# Design review: a nanobody against a bacterial SirA family protein

The starting design was a 126-residue nanobody that laid its CDR3 across helices and loops of a bacterial SirA family protein, while CDR2 and the framework met an adjoining polar loop. All structures and binding changes described here were computed, and none was checked by experiment.

Target sequence: MNTDPEFLLLIKSAGIGDGEPDLGEKLMKAFLSTLLDSKRIPARLVFLSSGVFLTTRGSPVLDLLQQFEQAGSQILSCGTCLEYYQRKDALLIGEPTNMRDTVDAMLSFSRVVTP

Starting design: EVQLVESGGGLVQAGGSLRLFCAASGFTFDDYFMAWLRQAPGKRREWVADIDSDGGALYADSVKDRFTISRDNAKNTVSLQMNSLKPEDTAIYFCARVSFASLGLVVRGSLPGAYWGQGTQVTVSS

Here is the predicted structure of the unmutated complex.
Amino acid sequence: MNTDPEFLLLIKSAGIGDGEPDLGEKLMKAFLSTLLDSKRIPARLVFLSSGVFLTTRGSPVLDLLQQFEQAGSQILSCGTCLEYYQRKDALLIGEPTNMRDTVDAMLSFSRVVTP
Amino acid sequence: EVQLVESGGGLVQAGGSLRLFCAASGFTFDDYFMAWLRQAPGKRREWVADIDSDGGALYADSVKDRFTISRDNAKNTVSLQMNSLKPEDTAIYFCARVSFASLGLVVRGSLPGAYWGQGTQVTVSS
């Protein structure tokens, strides 16, 4: 299974929407599951802000993210965000990244999806 | 009704140990993170430790290697073993029930009212 080299998934929160947090969590899980089933796999997923809770210990979506990684996606989490949330030692999938690389990616990918 | 009751606080000399307990009821205990936070006089509330439903624990840098959080899912309790206590550990300690969706708020020291206990005082004398 190949990834779309023009597709960056930028996840800026642990959930989707500004409403109820438990609904936002359910929506994020559904989004990732549906995207994976669509076979339109981003070449890169970048997690910022509270989104880093999705790549760290206790995340309800670690198994979904493993499937993206197995499909060839690069998974990156904001290092500053991990430190801010005291989760630098809790990263279970992917690698830390920084703001320079994040901005470069956002400017280089032709399709940046932010759910 | 969600209830969290902290106990085990008290006065202890620097270098000593205490074990805090939190008894939980009114919810499915195994579905949640549990956390300890503390608030020292005149300071903002800070996250101390949390533990996921499977027992994976994380600690603030200021308490790492001295404090141990644990949970007993059969008894619906969470505890905090505090060793090598310092005067800087003096605070009211709160137990909190934490959903995944609220974890970012709790790590930042936010305690939703319906999801925390009354607190237990820990005082460490020099």

Numbering is sequential along each chain and follows no antibody scheme. In CDR3, binder F100 sat among target A14, E25, F53, L54, S59 and P60, while binder L103 and V107 also lay against target F53. On the polar side, binder D50 and K64 formed salt bridges with target R87 and D89, respectively, and binder W47 rested on target Q86. Each mutant was made from, and compared with, the best design so far, called the template.

## D50E

Binder D50, in CDR2, paired with target R87. With glutamate in its place, the mutant was predicted to bind better and became the template. E50 kept the salt bridge, the backbone of binder D61 gained a hydrogen bond to target Q86, and binder F100 traded target A14 for G58. The extra methylene may have preserved the charge pair while letting the nanobody settle differently.

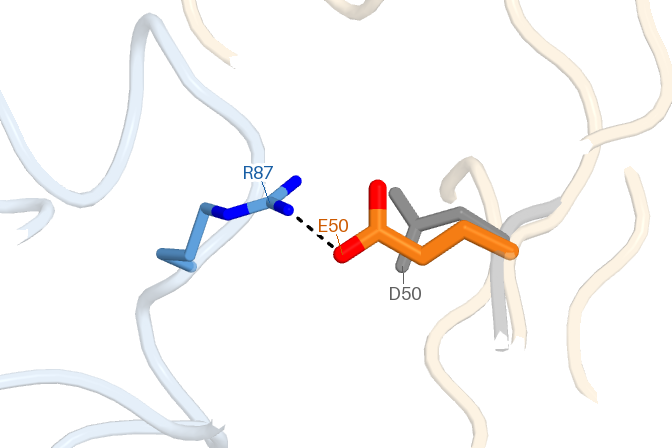
D50E beside target R87, with the old side chain in gray, the new one in orange and the target in blue. Each close-up shows one of several predicted models, with close polar atoms joined by dashes; only those that persist from model to model count as bonds in the text.

## L58Y

Binder L58, also in CDR2, lay against target R57, R87 and A90. Tyrosine was predicted to be strongly deleterious. The mutant could not be placed reliably on the target, perhaps because a large, rigid ring did not fit among these neighbours.

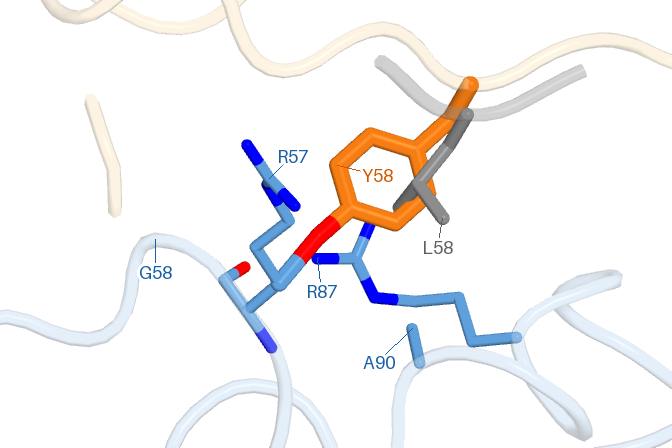
L58Y with target R57, G58, R87 and A90.

## A101K

Lysine replaced binder A101, a CDR3 residue touching target P21 and D22. The mutant was predicted to bind far worse and gave no dependable model of the complex. Although target D22 offered an opposite charge, there may have been too little room for a long side chain.

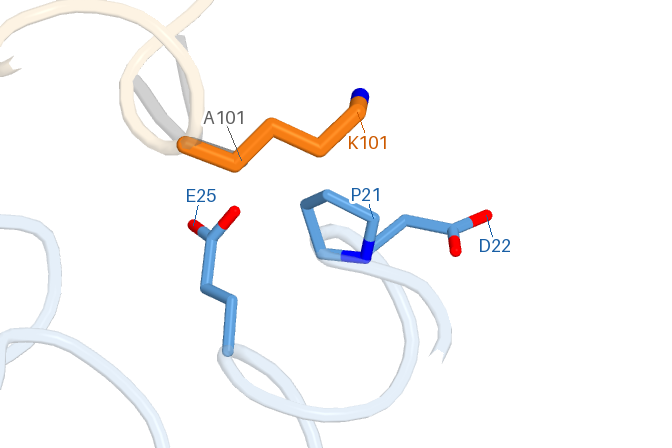
A101K near target P21, D22 and E25.

## F33Q

In CDR1, binder F33 rested on target G58. Changing it to glutamine caused a large drop in predicted binding and left the binding mode uncertain. Glycine exposes backbone on which a flat ring can lie, and a flexible amide probably made a poor substitute.

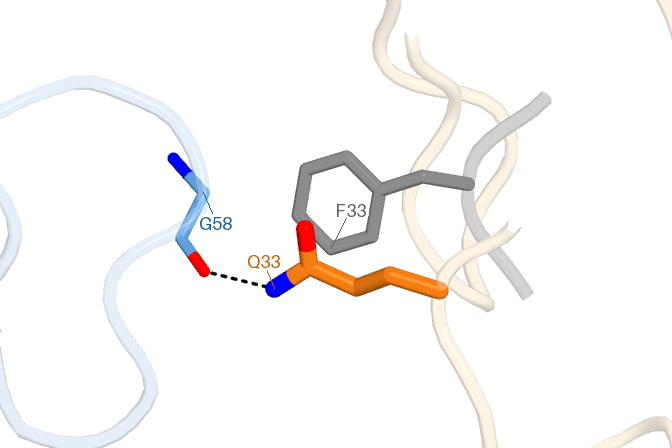
F33Q opposite target G58.

## L58N

Asparagine was put in place of binder L58, which contacted target R57, R87 and A90. The mutation was predicted to be beneficial and joined D50E in the template. N58 gave up A90 but stayed against both arginines and hydrogen-bonded to the backbone and side chain of target R57. The backbone of binder A57 also gained a hydrogen bond to that arginine, and binder F100 regained target A14. This small polar network plausibly accounted for the gain.

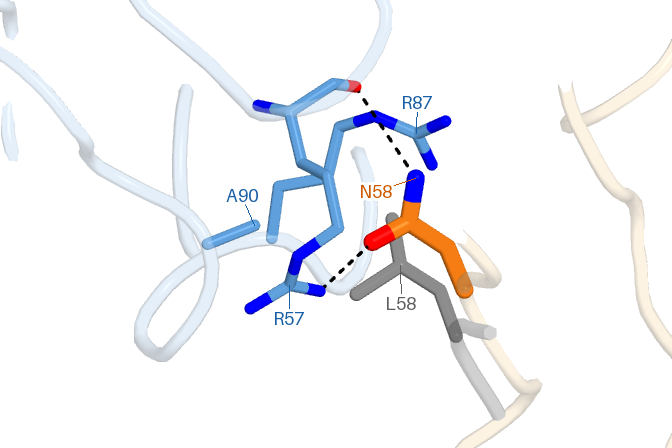
L58N with target R57, R87 and A90.

## L103Q

Binder L103, in CDR3, leaned on target F53. The glutamine mutant was predicted to bind far worse. Q103 still reached F53, which suggests that contact alone was insufficient and that the ring needed a nonpolar partner.

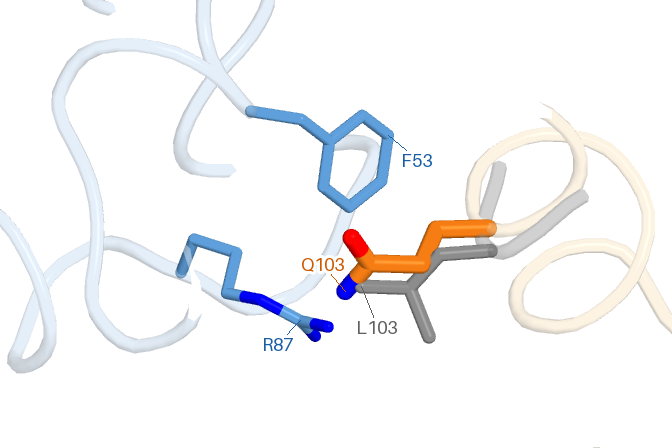
L103Q near target F53 and R87.

## A57Y

Binder A57, in CDR2, hydrogen-bonded to target R57 through its backbone. Tyrosine here was predicted to be deleterious. The backbone bond survived, but the ring found no partner and binder N58 lost its packing against target R57. The added bulk may have disturbed the neighbouring residue.

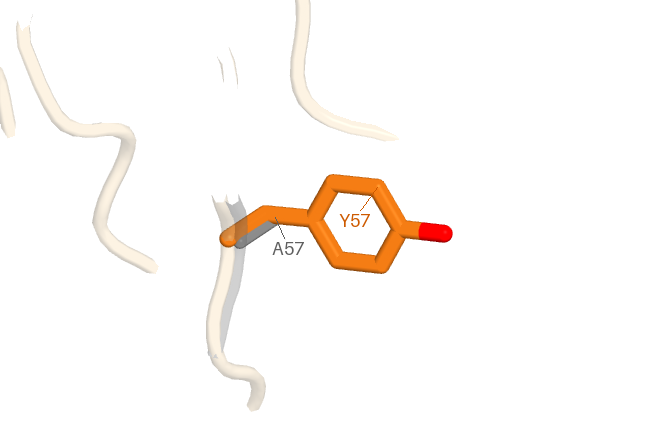
A57Y, with no target residue close enough to be drawn.

## F100Q

Binder F100, surrounded by target A14, E25, F53, L54, G58, S59 and P60, was changed to glutamine. Predicted binding became much worse. Q100 retained only E25 and P60, so the smaller, polar side chain apparently left a largely hydrophobic pocket unfilled.

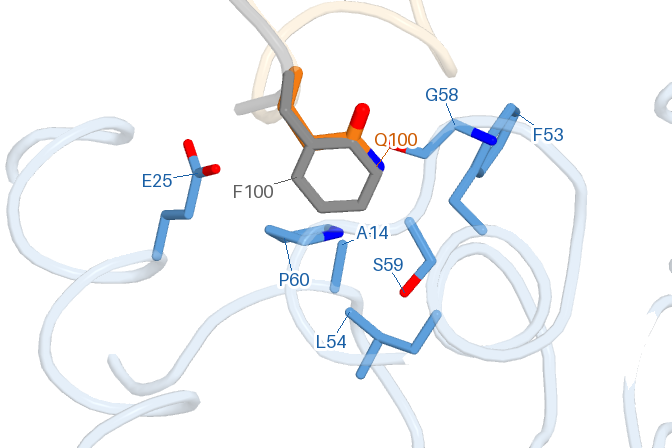
F100Q among target A14, E25, F53, L54, G58, S59 and P60.

## D52G

Binder D52, in CDR2, only grazed target G58. The glycine mutant was predicted to bind worse. G52 made no lasting contact, and packing was lost between binder N58 and target R57 and between binder R108 and target Y85. The effect was probably indirect, perhaps through a more flexible CDR2.

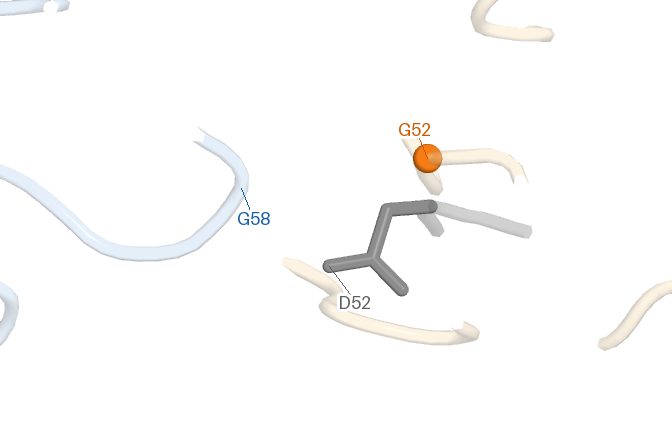
D52G near target G58.

## L103D

Aspartate replaced binder L103 against target F53. This mutation was predicted to be highly deleterious, and no reliable complex emerged. As with glutamine, the likely cost was a polar group on a hydrophobic surface, this time carrying a full charge.

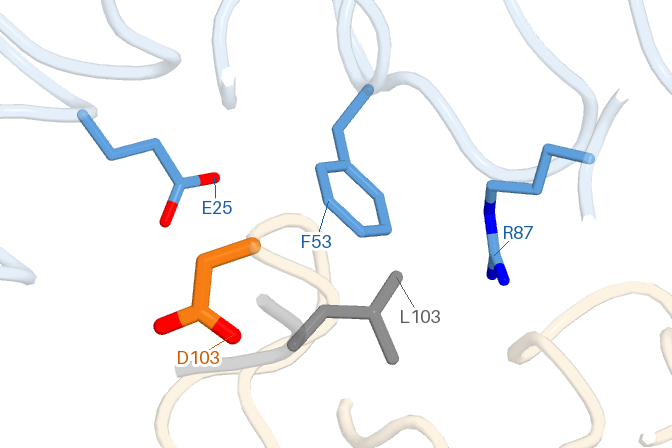
L103D laid onto the template's pose, with target E25, F53 and R87.

## V107E

Binder V107, in CDR3, touched the aromatic residues F53 and Y85 of the target. With glutamate, the nanobody was predicted to bind far worse, and its position could not be established. Stripping water from a carboxylate to set it against these rings was probably too costly.

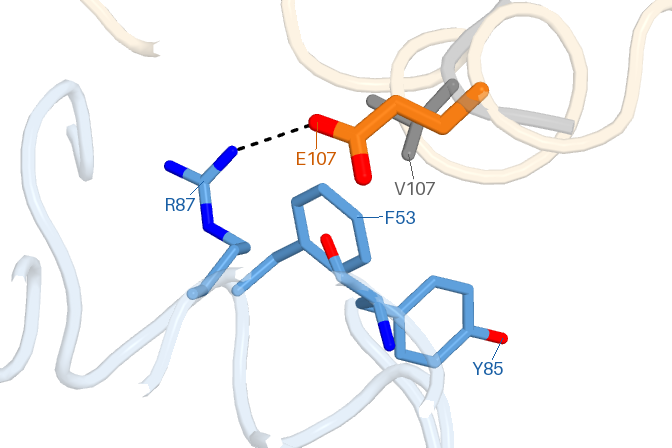
V107E with target F53, Y85 and R87.

## F100W

Tryptophan replaced binder F100 in the pocket around target F53, L54 and P60. The mutation was predicted to be neutral, and the template kept phenylalanine. W100 reached the same residues except target G58, suggesting that the pocket could accept a larger aromatic ring without profiting from it.

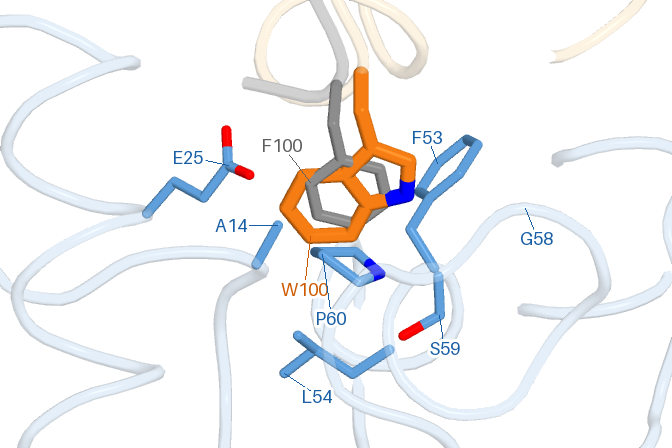
F100W among target A14, E25, F53, L54, G58, S59 and P60.

## F100L

Binder F100 was next exchanged for leucine in the same pocket. The mutant was predicted to bind far worse and had no trustworthy placement. Taken with the glutamine and tryptophan mutants, this suggested that the site needed the size and flat face of an aromatic ring as well as hydrophobicity.

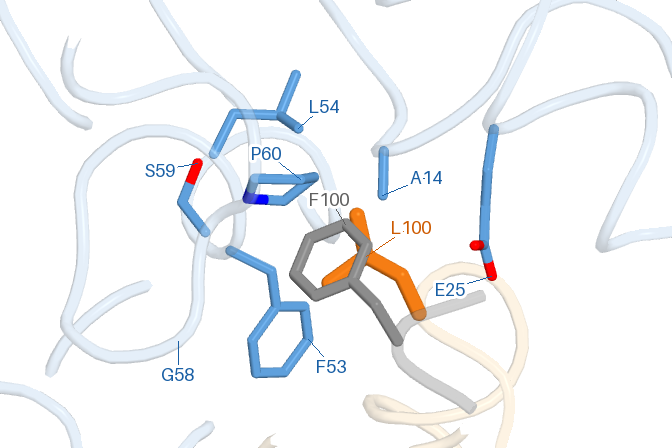
F100L among target A14, E25, F53, L54, G58, S59 and P60.

## F33G

Glycine removed the side chain of binder F33, which covered target G58. The predicted effect was strongly deleterious. G33 had no persistent contact with the target. Both substitutions here implied that the ring mattered despite having only one partner, whether by covering target backbone or by supporting the binder's own loops.

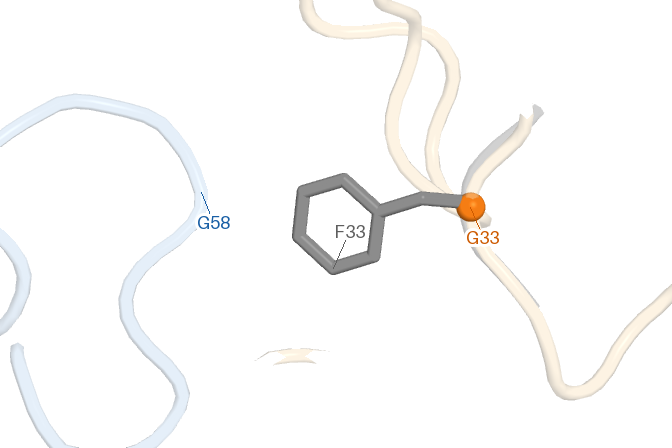
F33G opposite target G58.

## G104P

Binder G104, in CDR3, made only glancing contact with target F53 and Y85. The proline mutant was predicted to bind better and became the template, carrying D50E+L58N+G104P. P104 packed against target S50 and F53. It likely added nonpolar surface to the cluster around F53, and its constrained backbone may also have steadied the loop.

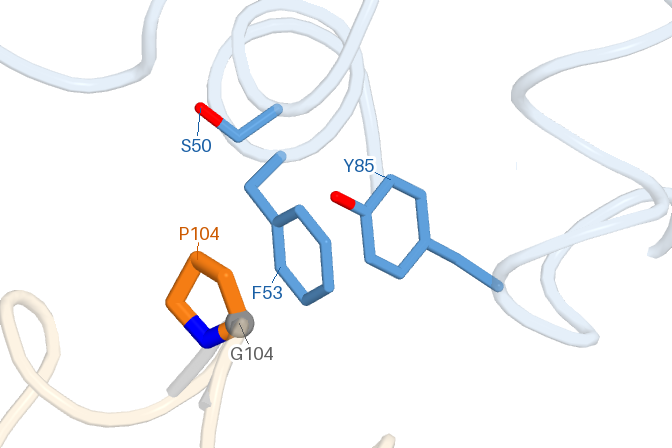
G104P with target S50, F53 and Y85.

## D52Q

Binder D52, at the fringe of target G58, was changed to glutamine. Predicted binding was essentially unchanged, so aspartate stayed. Q52 merely brushed target R57 and G58. Read alongside D52G, this suggested that the charge was dispensable but that having a side chain helped.

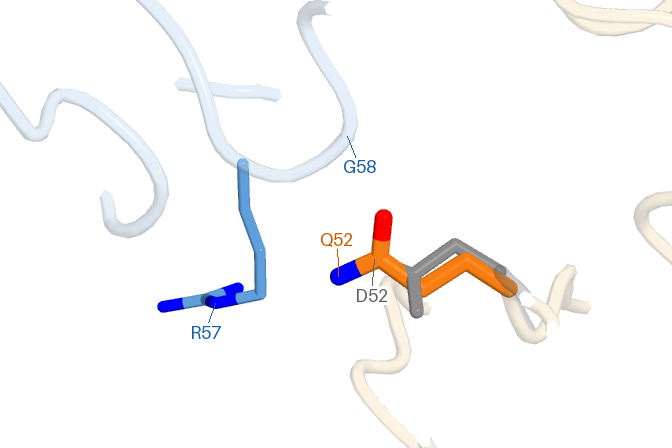
D52Q near target R57 and G58.

## N58L

This mutation restored the original leucine at binder position 58, where asparagine hydrogen-bonded to target R57 and lay against R57 and R87. It was predicted to be neutral, and the template retained N58. L58 contacted target R87 and A90. The hydrogen bonds to target R57 disappeared, including that from binder A57, as did the packing of binder D61 on target Q86.

The contacts did not explain why undoing an earlier gain cost so little. The template had since acquired P104, so the advantage of asparagine may have depended on the background.

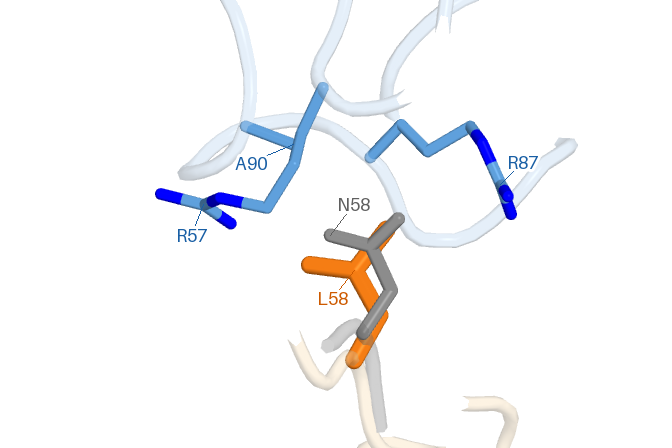
N58L with target R57, R87 and A90.

## R108D

Binder R108, in CDR3, hydrogen-bonded to target Y84 and lay along Y84 and Y85. Reversing its charge with aspartate left predicted binding about the same, and arginine was kept. D108 touched only Y84 and lacked the hydrogen bond, so the arginine's extra contacts apparently contributed little overall.

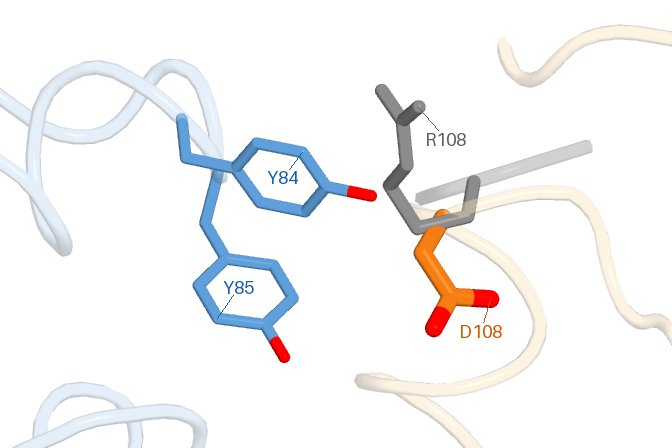
R108D beside target Y84 and Y85.

## The final design

The best design was D50E+L58N+G104P. It was predicted to bind far better than the starting design, and its interface was modelled with confidence.

Final sequence: EVQLVESGGGLVQAGGSLRLFCAASGFTFDDYFMAWLRQAPGKRREWVAEIDSDGGANYADSVKDRFTISRDNAKNTVSLQMNSLKPEDTAIYFCARVSFASLPLVVRGSLPGAYWGQGTQVTVSS

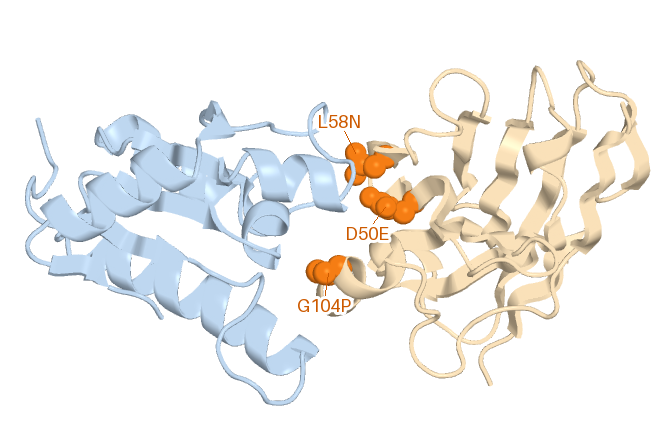
The final complex, with the target in pale blue, the binder in pale orange and the side chains of D50E, L58N and G104P as orange spheres.

## What this target wants from a binder

The predictions favored a hydrophobic core around target F53. Binder position 100 needed an aromatic ring, with phenylalanine and tryptophan performing alike. Leucine at 103, proline at 104 and valine at 107 completed the cluster. Nearby, phenylalanine was preferred at binder 33, over target G58, and a small alanine at binder 101, against target P21.

On the polar side, the models favored glutamate over aspartate at binder 50 as the partner of target R87. Asparagine at binder 58 offered hydrogen bonds to target R57, although leucine did about as well in the final background. Binder 52 accepted glutamine and binder 108 accepted aspartate. The framework contacts with target Q86 and D89 were present in the final model, but their importance was not tested.

The changes to avoid, by these predictions, were polar or acidic side chains at binder 103, an acid at 107, loss of the ring at 33 or 100, lysine at 101 and tyrosine at 58. Tyrosine at 57 and glycine at 52 carried smaller but clear predicted penalties.